Fitting a nanobody to the helix and loops of MobB

An acidic helix beside loops carrying lysines, a histidine and a phenylalanine poses a mixed chemical problem. A binder has to cover nonpolar surface while accommodating charges of both signs, which are costly to remove from water. The target here was molybdopterin-guanine dinucleotide biosynthesis protein MobB from Alkalihalobacillus, and the binder was a nanobody. Binding was never measured, and every structure and outcome below came from computational prediction.

Target sequence: MDNGLNTWQISGFSNRGKTTLIEGILRKSKKRGLSIATIKHHGHGKKLAALDTGKDSWKHRQAGAVGSAVLAAETLQIQISKPTEWQLEDLLPLYEQADLDVILLEGYKNKTYPKLVLLKEEADLVLLSELTNIQAVVVWEKNLSGQIEDKPVFFINDVDEISEWLFKQWGV

Starting nanobody: QVQLVESGGGLVQAGGSLRLSCAASGSSISDYILGWYRQAPGKQRELVAAISTKGNTAYADSVKGRFTLSRDNAKNTVYLQMNSLKPEDTAVYYCNVLDDYQYWGQGTQVTVSS

A model of the two together, with the target as the first chain:
Amino acid sequence: MDNGLNTWQISGFSNRGKTTLIEGILRKSKKRGLSIATIKHHGHGKKLAALDTGKDSWKHRQAGAVGSAVLAAETLQIQISKPTEWQLEDLLPLYEQADLDVILLEGYKNKTYPKLVLLKEEADLVLLSELTNIQAVVVWEKNLSGQIEDKPVFFINDVDEISEWLFKQWGV
Amino acid sequence: QVQLVESGGGLVQAGGSLRLSCAASGSSISDYILGWYRQAPGKQRELVAAISTKGNTAYADSVKGRFTLSRDNAKNTVYLQMNSLKPEDTAVYYCNVLDDYQYWGQGTQVTVSS
């Protein structure tokens, strides 16, 4: 396993605080000097809104290009479509070019990267039997922590504690 | 992409039983974690039962032992068997896939009289 790049998931059902937690982790990581990128699974049935509507790159795609890219000094913007579904692993070689310390994945419940699992309600506990490679569990309420026996448990609001724990796991 | 329609609600006396159905179309349910939510007037929607792709289940404490969730992938349907119903089970019940994207149908009303 290449310890130069950690890929970890933040997983949980919708509206369990994944984005808010990731934002908190990212802010703490930036203060520590870490270079982190993210990948988010966009749920079924929703089209991505284009960020470049009206720009030349958007016009290229409207005229028929299956993809467009803009390189501007330190920044790369890409939009590309294909007839089949893009996979998470298709993006990883590109991110490896960016000299990252960590990649955080929001969602992707069926992937086997090390993950935090967020639980809000008791029926969310079904995720513990579904997901693999769970390193810690983040709970909204104290009553859920008693049902988790063999993993660290954190509360959703303890972003500093969660972040410091993650830094140890990442070797940073 | 997957469309879910709830049915089977109704009026029932306390202690009675109902079986809710969640019929799916547009896609197979076999790869989805599915669950039932309920929402009483003026309250937040809560997840009461969930079933994994492998058939493992979890329940809210308020319904454990009384509700049983099952899936029939061949019929593309999920069922919630509700026994020993109480007035506090009165709510609109919704079925949904449990992933990052959720699309809510009309639900099915369950009313438990005392």
């Amino acid at each position: 396993m290449d310890n130069g790049l950690n890929t970890w998931q933040i997983s949980g059902f919708s509206n369990r605080g994944k984005t808010t937690l990731i934002e908190g982790i990212l802010r703490k990581s930036k203060k520590r000097g870490l270079s982190i990128a993210t990948i988010k699974h966009h749920g079924h049935g929703k089209k991505l809104a284009a960020l470049d509507t009206g720009k030349d790159s958007w016009k290229h795609r409207q005229a028929g290009a299956v993809g467009s890219a803009v390189l501007a000094a330190e920044t790369l913007q890409i939009q590309i479509s294909k007839p089949t579904e893009w996979q998470l692993e298709d993006l990883l070689p590109l991110y490896e070019q960016a000299d990252l310390d960590v990649i955080l994945l929001e969602g992707y419940k069926n992937k086997t990267y090390p993950k935090l699992v967020l639980l809000k309600e008791e029926a969310d506990l079904v995720l513990l039997s579904e997901l693999t490679n769970i390193q810690a569990v983040v709970v909204w309420e104290k009553n859920l922590s008693g049902q988790i026996e063999d993993k660290p448990v954190f509360f959703i609001n303890d972003v500093d504690e969660i972040s410091e724990w993650l830094f140890k796991q990442w070797g940073v | 992409q997957v469309q879910l329609v709830e049915s089977g609600g109704g009026l029932v006396q306390a202690g009675g039983s109902l079986r809710l159905s969640c019929a799916a179309s547009g896609s197979s349910i076999s790869d989805y974690i599915l669950g039932w939510y309920r929402q009483a007037p003026g309250k937040q929607r809560e997840l009461v039962a969930a079933i994994s792709t492998k058939g493992n289940t979890a329940y809210a404490d308020s319904v454990k032992g009384r509700f049983t969730l099952s899936r029939d992938n061949a019929k593309n349907t999920v069922y919630l068997q509700m026994n020993s119903l109480k007035p506090e089970d009165t709510a609109v019940y919704y079925c949904n896939v449990l992933d990052d994207y959720q699309y809510w149908g009309q639900g099915t009303q369950v009313t438990v009289s005392s």

Residues are numbered sequentially along each chain, without an antibody numbering scheme. At the start, the nanobody's CDR2 lay along the target helix from Glu122 to Glu130, while its Ile33, Leu47 and Leu98 gathered around target Phe13. CDR3 reached the loops bearing target Ser14 and His44. Each candidate was made from, and compared with, the parent sequence, meaning the best design up to that point.

Candidate 1. T53R, in CDR2, gave a poorer predicted binder and was dropped. Thr53 had hydrogen-bonded to target Glu130 through both backbone and side chain. Arginine kept the backbone bond, formed a salt bridge with Glu130 and reached target Asn110, but binder Asp100 lost its salt bridge to target Lys18. The new pairings may not have repaid the cost of immobilizing a long, well-hydrated side chain.

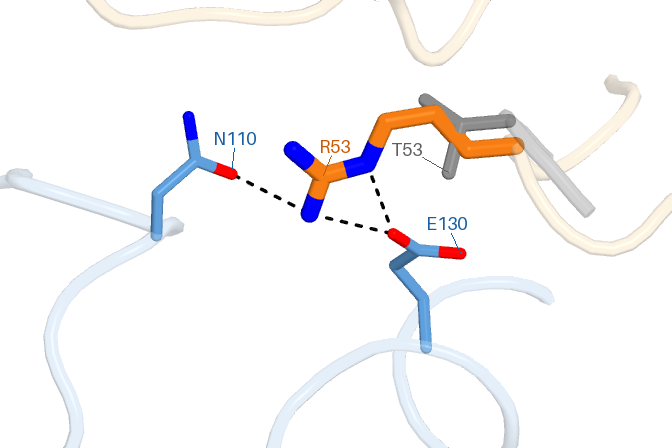
T53R near target Asn110 and Glu130, with the old side chain in gray, the new one in orange and target residues in blue. These views use one predicted model apiece and draw its polar contacts as dashes; the text counts only contacts that most of the models share.

Candidate 2. With D100G/Q102G in CDR3, the nanobody was expected to be a weaker binder, so the parent sequence stayed. Asp100 had paired with target Lys18, and Gln102 had rested against target Ser14. Gly100 only grazed target Gly43 and His44, and Gly102 found no lasting partner. Lost side chains and a floppier loop could both have contributed.

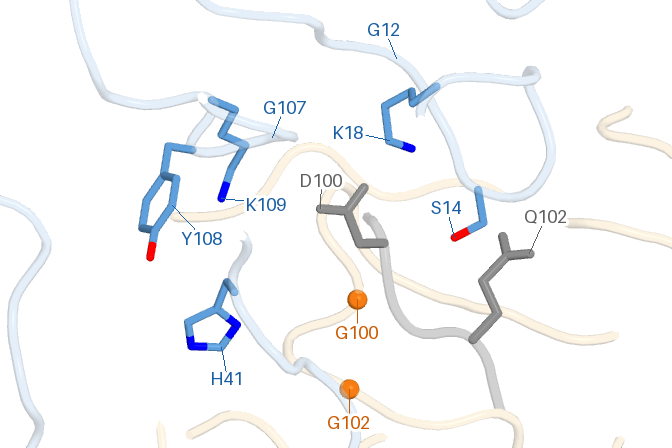
D100G/Q102G, with target residues including Ser14, Lys18 and Lys109.

Candidate 3. The CDR2 substitution N56Y made a poorer predicted binder and was not kept. Tyrosine lay against target Ser129, just as asparagine had, so the larger side chain gained no new partner. The contacts did not explain the decline.

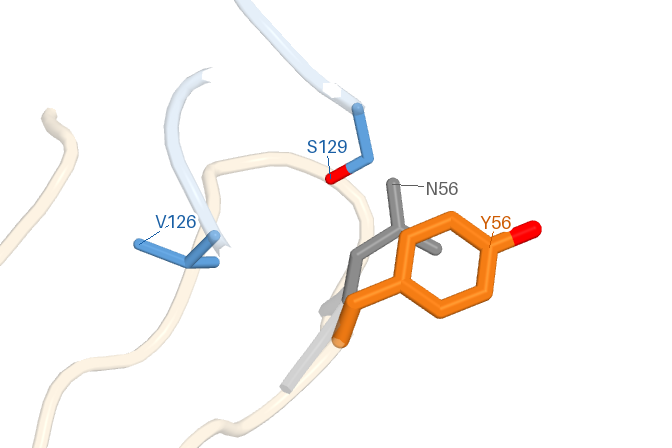
N56Y beside target Val126 and Ser129.

Candidate 4. Y101T, in CDR3, gave a better predicted binder, which became the parent sequence. Tyr101 had leaned on target Gly43, His44 and Lys46, whereas threonine only brushed Ser14 and Lys46. Elsewhere, binder Asp99 came against target Lys109, and the salt bridge from Asp100 to target Lys18 disappeared. The smaller residue perhaps let CDR3 settle more comfortably, despite making less contact itself.

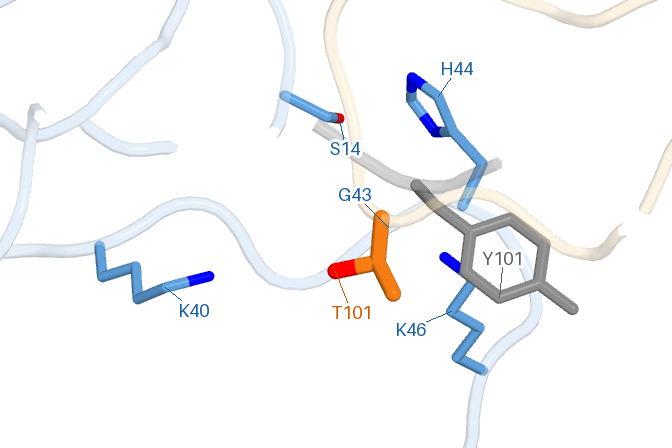
Y101T among target Ser14, Lys40, Gly43, His44 and Lys46.

Candidate 5. The CDR3 pair D100L/T101D was expected to yield a much weaker binder and was discarded. Leu100 had a looser hold on target Gly43 than aspartate had, while Asp101 exchanged threonine's light contacts for a salt bridge with target Lys40. Over in CDR2, Asn56 came away from target Ser129. The new charge pair was evidently not enough, although neither substitution could be blamed alone.

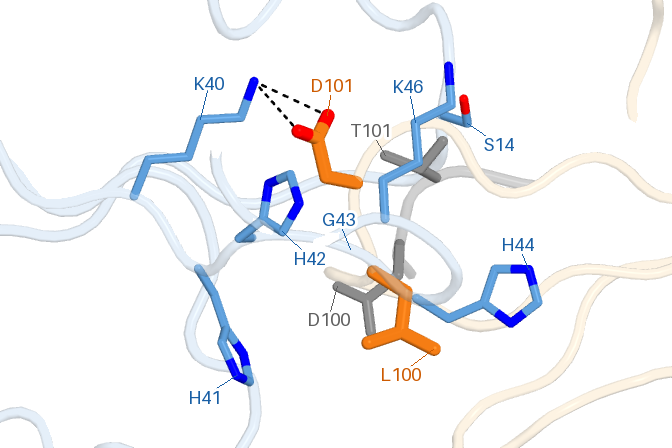
D100L/T101D, with target residues including Lys40, Gly43 and His44.

Candidate 6. D100N alone produced a far poorer predicted binder, and Asp100 stayed. Its contact with target Gly43 gave way to a faint touch between asparagine and target His44. Because the two side chains are almost the same size, the loss of charge or the altered hydrogen bonding may have unsettled CDR3. The contacts offered little to explain so large an effect.

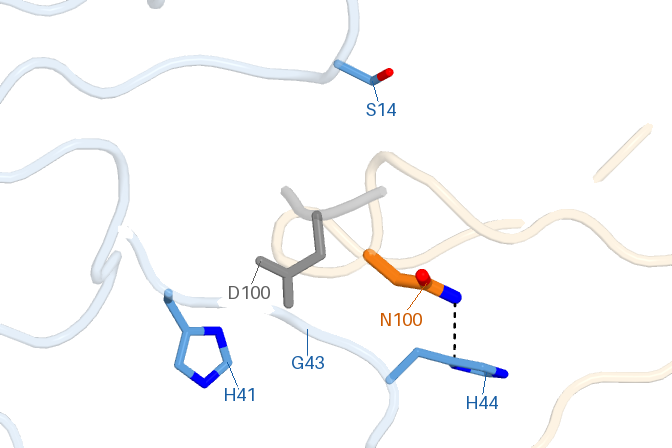
D100N near target Ser14, His41, Gly43 and His44.

Candidate 7. Predicted binding was essentially unchanged by S52N/T101P, in CDR2 and CDR3, and neither was carried forward. Asn52 kept serine's contact with target Glu130 and added hydrogen bonds to Ser129 and the backbone of Val126. Pro101 sat against target Gly43 and His44 instead of skimming Ser14 and Lys46. Binder Ala58 lost touch with target Val126, so gains and losses may have cancelled.

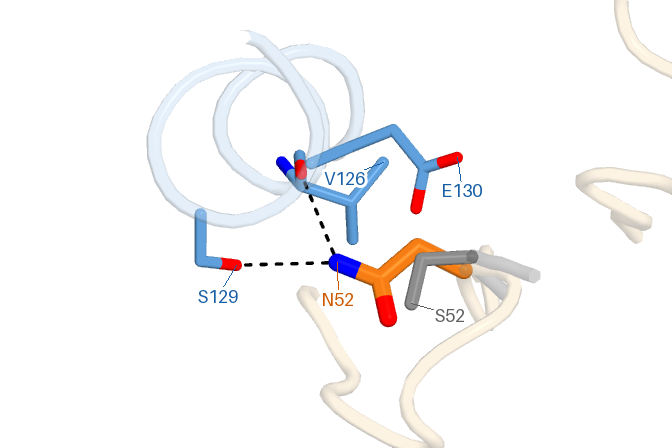
S52N beside target Val126, Ser129 and Glu130.

Candidate 8. Combining Y32T in CDR1 with N56T in CDR2 gave a much poorer predicted binder, which was set aside. Position 32 lost its marginal contact with target His44. In the parent sequence, Asn56 had hydrogen-bonded to target Ser129, but threonine only skimmed Ser129 and Val126. Its shorter, branched side chain may have fitted the helix less well, though removing Tyr32 could also have disturbed the binder's own loops.

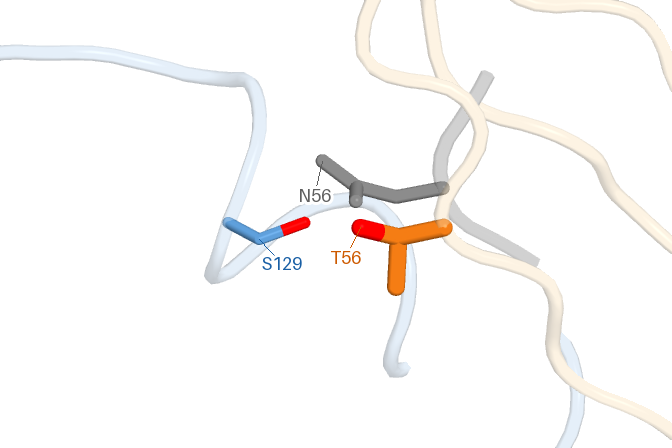
N56T next to target Ser129.

Candidate 9. The nanobody carrying A58R/L98I, in CDR2 and CDR3, was expected to be a far weaker binder and went no further. Arg58 retained alanine's contacts with target Ala123, Leu125 and Val126 and added a salt bridge to Glu122. Ile98 still met target Phe13 and reached Gly12, Lys109 and Leu127, but it lacked leucine's main-chain hydrogen bond to the Ser14 backbone. Either bulk against the helix or branching near the CDR3 backbone might have shifted the fit.

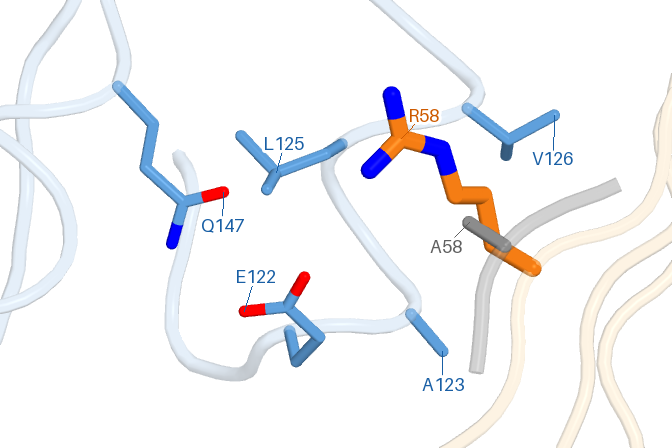
A58R, with target residues including Glu122, Ala123, Leu125 and Val126.

Candidate 10. D31W/Y103W placed tryptophans in CDR1 and CDR3 and made a poorer predicted binder, leaving the parent sequence in place. The backbone of Asp31 had hydrogen-bonded to target Lys109, which Trp31 hardly reached. Trp103 lost tyrosine's slight contact with target Lys46. Large rings generally help when they can be buried, and neither appeared to find such a place.

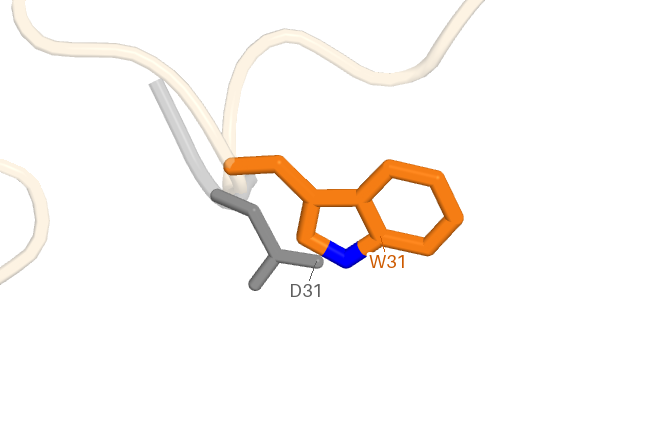
D31W, with no target residue close enough to be drawn.

Candidate 11. With I33N/D100F, in CDR1 and CDR3, the nanobody was expected to be a stronger binder, and it became the parent sequence. Asn33 stayed on target Phe13 but gave up isoleucine's contacts with Lys109 and Glu130. Phe100 lay against target His44, whereas aspartate had met Gly43. Binder Ser52 and Lys54 gained hydrogen bonds to target Glu130 as Thr53 loosened its grip. An aromatic ring against histidine may have supplied something that Asn100 could not, but the rearrangement around Glu130 was an equally possible cause.

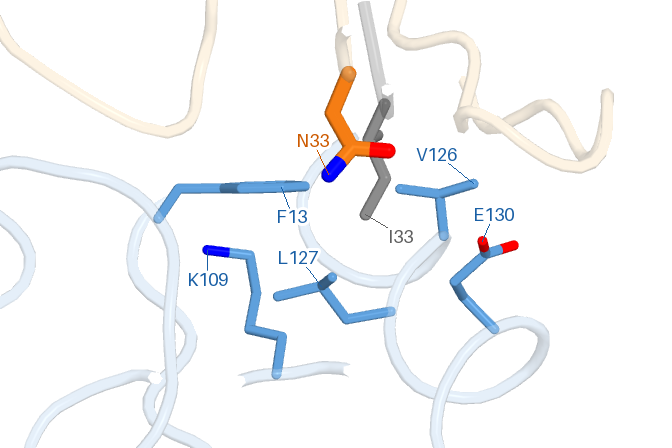
I33N, with target residues including Phe13, Lys109 and Glu130.

Candidate 12. The CDR2 pair T53I/N56F gave a better predicted binder, and both substitutions entered the parent sequence. Ile53 gave up threonine's hydrogen bond to target Glu130 and scarcely touched that residue. Phe56 likewise lost asparagine's bond to Glu130, but lay across both Ser129 and Glu130. Covering the helix may have been worth more than these polar bonds. Ring shape alone was no explanation, since Tyr56 had fared worse; its hydroxyl, the earlier background or the absence of Ile53 could have made the difference.

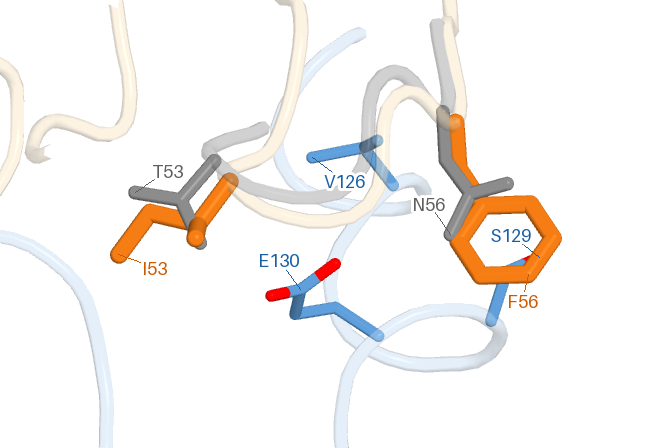
T53I/N56F beside target Val126, Ser129 and Glu130.

Candidate 13. N33K/F56S, in CDR1 and CDR2, resulted in a far poorer predicted binder and was rejected. Asn33 had touched target Phe13, and Phe56 had covered Ser129 and Glu130. The candidate could not be placed reliably on MobB, so its contacts were unknown. A positive charge near target Lys109 and the removal of the ring from the helix were both plausible causes.

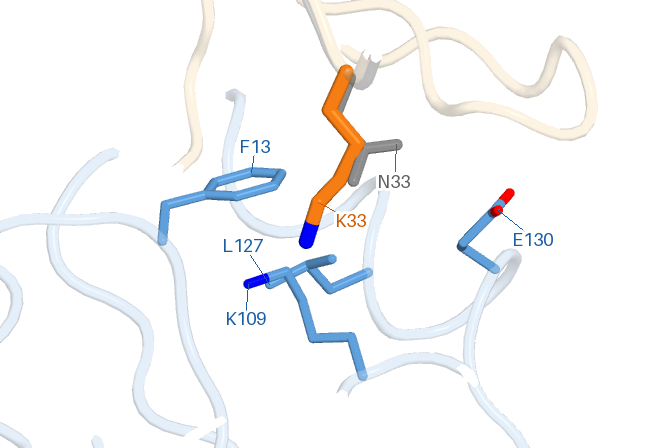
N33K laid onto the parent sequence's pose, near target Phe13, Lys109, Leu127 and Glu130.

Candidate 14. S52A/F100Y, in CDR2 and CDR3, left predicted binding about level and was not adopted. Ala52 remained against target Glu130 without serine's hydrogen bond, while the backbone of binder Ile53 gained one to that glutamate. Tyr100 met target His44 as phenylalanine had. Unless opposing effects cancelled, neither hydroxyl mattered much.

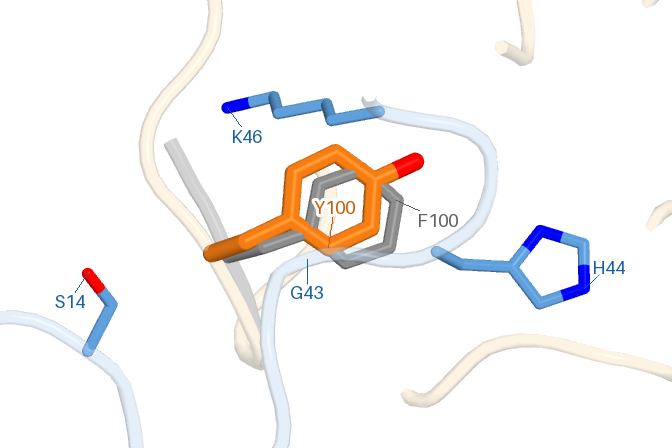
F100Y near target Ser14, Gly43, His44 and Lys46.

Candidate 15. After the CDR2 substitution A50Y, the nanobody was expected to be a much weaker binder, so alanine was retained. Its methyl group had nestled against target Ala123 and Val126. With tyrosine, no dependable arrangement of the complex emerged, probably because the ring had no room against the helix.

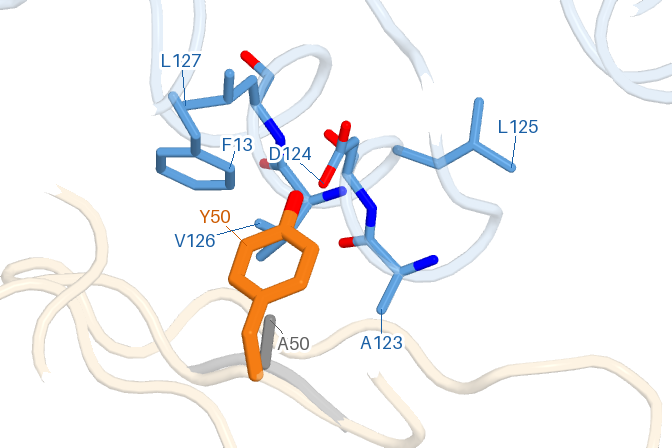
A50Y laid onto the parent sequence's pose, with target Phe13 and Ala123 through Leu127.

The best design overall was candidate 12, which carried I33N/T53I/N56F/D100F/Y101T. It was a far better predicted binder than the starting nanobody, and its interface was modelled with confidence.

Final sequence: QVQLVESGGGLVQAGGSLRLSCAASGSSISDYNLGWYRQAPGKQRELVAAISIKGFTAYADSVKGRFTLSRDNAKNTVYLQMNSLKPEDTAVYYCNVLDFTQYWGQGTQVTVSS

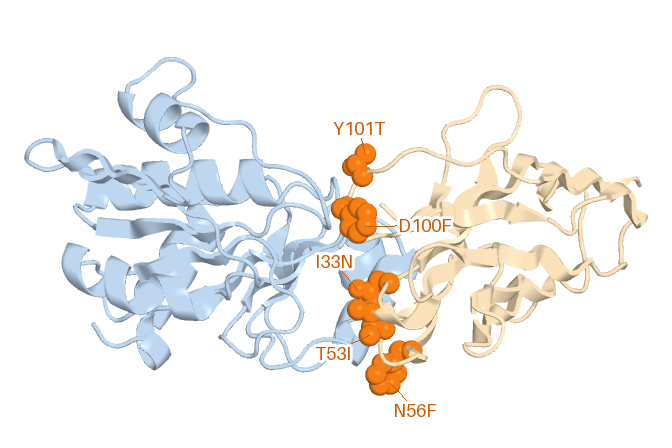
The whole final complex, with the target in pale blue, the binder in pale orange and side chains that differ from the start as orange spheres.

Along the target helix, the predictions favored small side chains at binder positions 50 and 58, where alanines met Ala123 and Val126. Toward the end of that helix, they favored binder Phe56 over target Ser129 and Glu130, in combination with Ile53, while binder Ser52 and Lys54 hydrogen-bonded to Glu130. The backbones of framework Leu47 and Asp61 held target Glu121 and Glu122.

At the target loops, the favored design placed Asn33 and Leu98 against Phe13, with Leu98 also bonding to the Ser14 backbone and Asp99 pairing with Lys109. Alongside Asn33, the predictions accepted either phenylalanine or tyrosine at position 100, facing target His44. At position 101 they preferred threonine to tyrosine, and this small polar residue ended up hydrogen-bonded to target Ser14 and Asn15.

The predictions disfavored bulk at position 50, arginine at 53, tyrosine at 56 and asparagine at 100, as well as the paired glycines in CDR3 and the tryptophans at the rim. Every candidate whose new side chain formed a salt bridge was a poorer predicted binder, suggesting that this site, for all its charge, favored close fit and preserved backbone hydrogen bonds over extra charge pairs.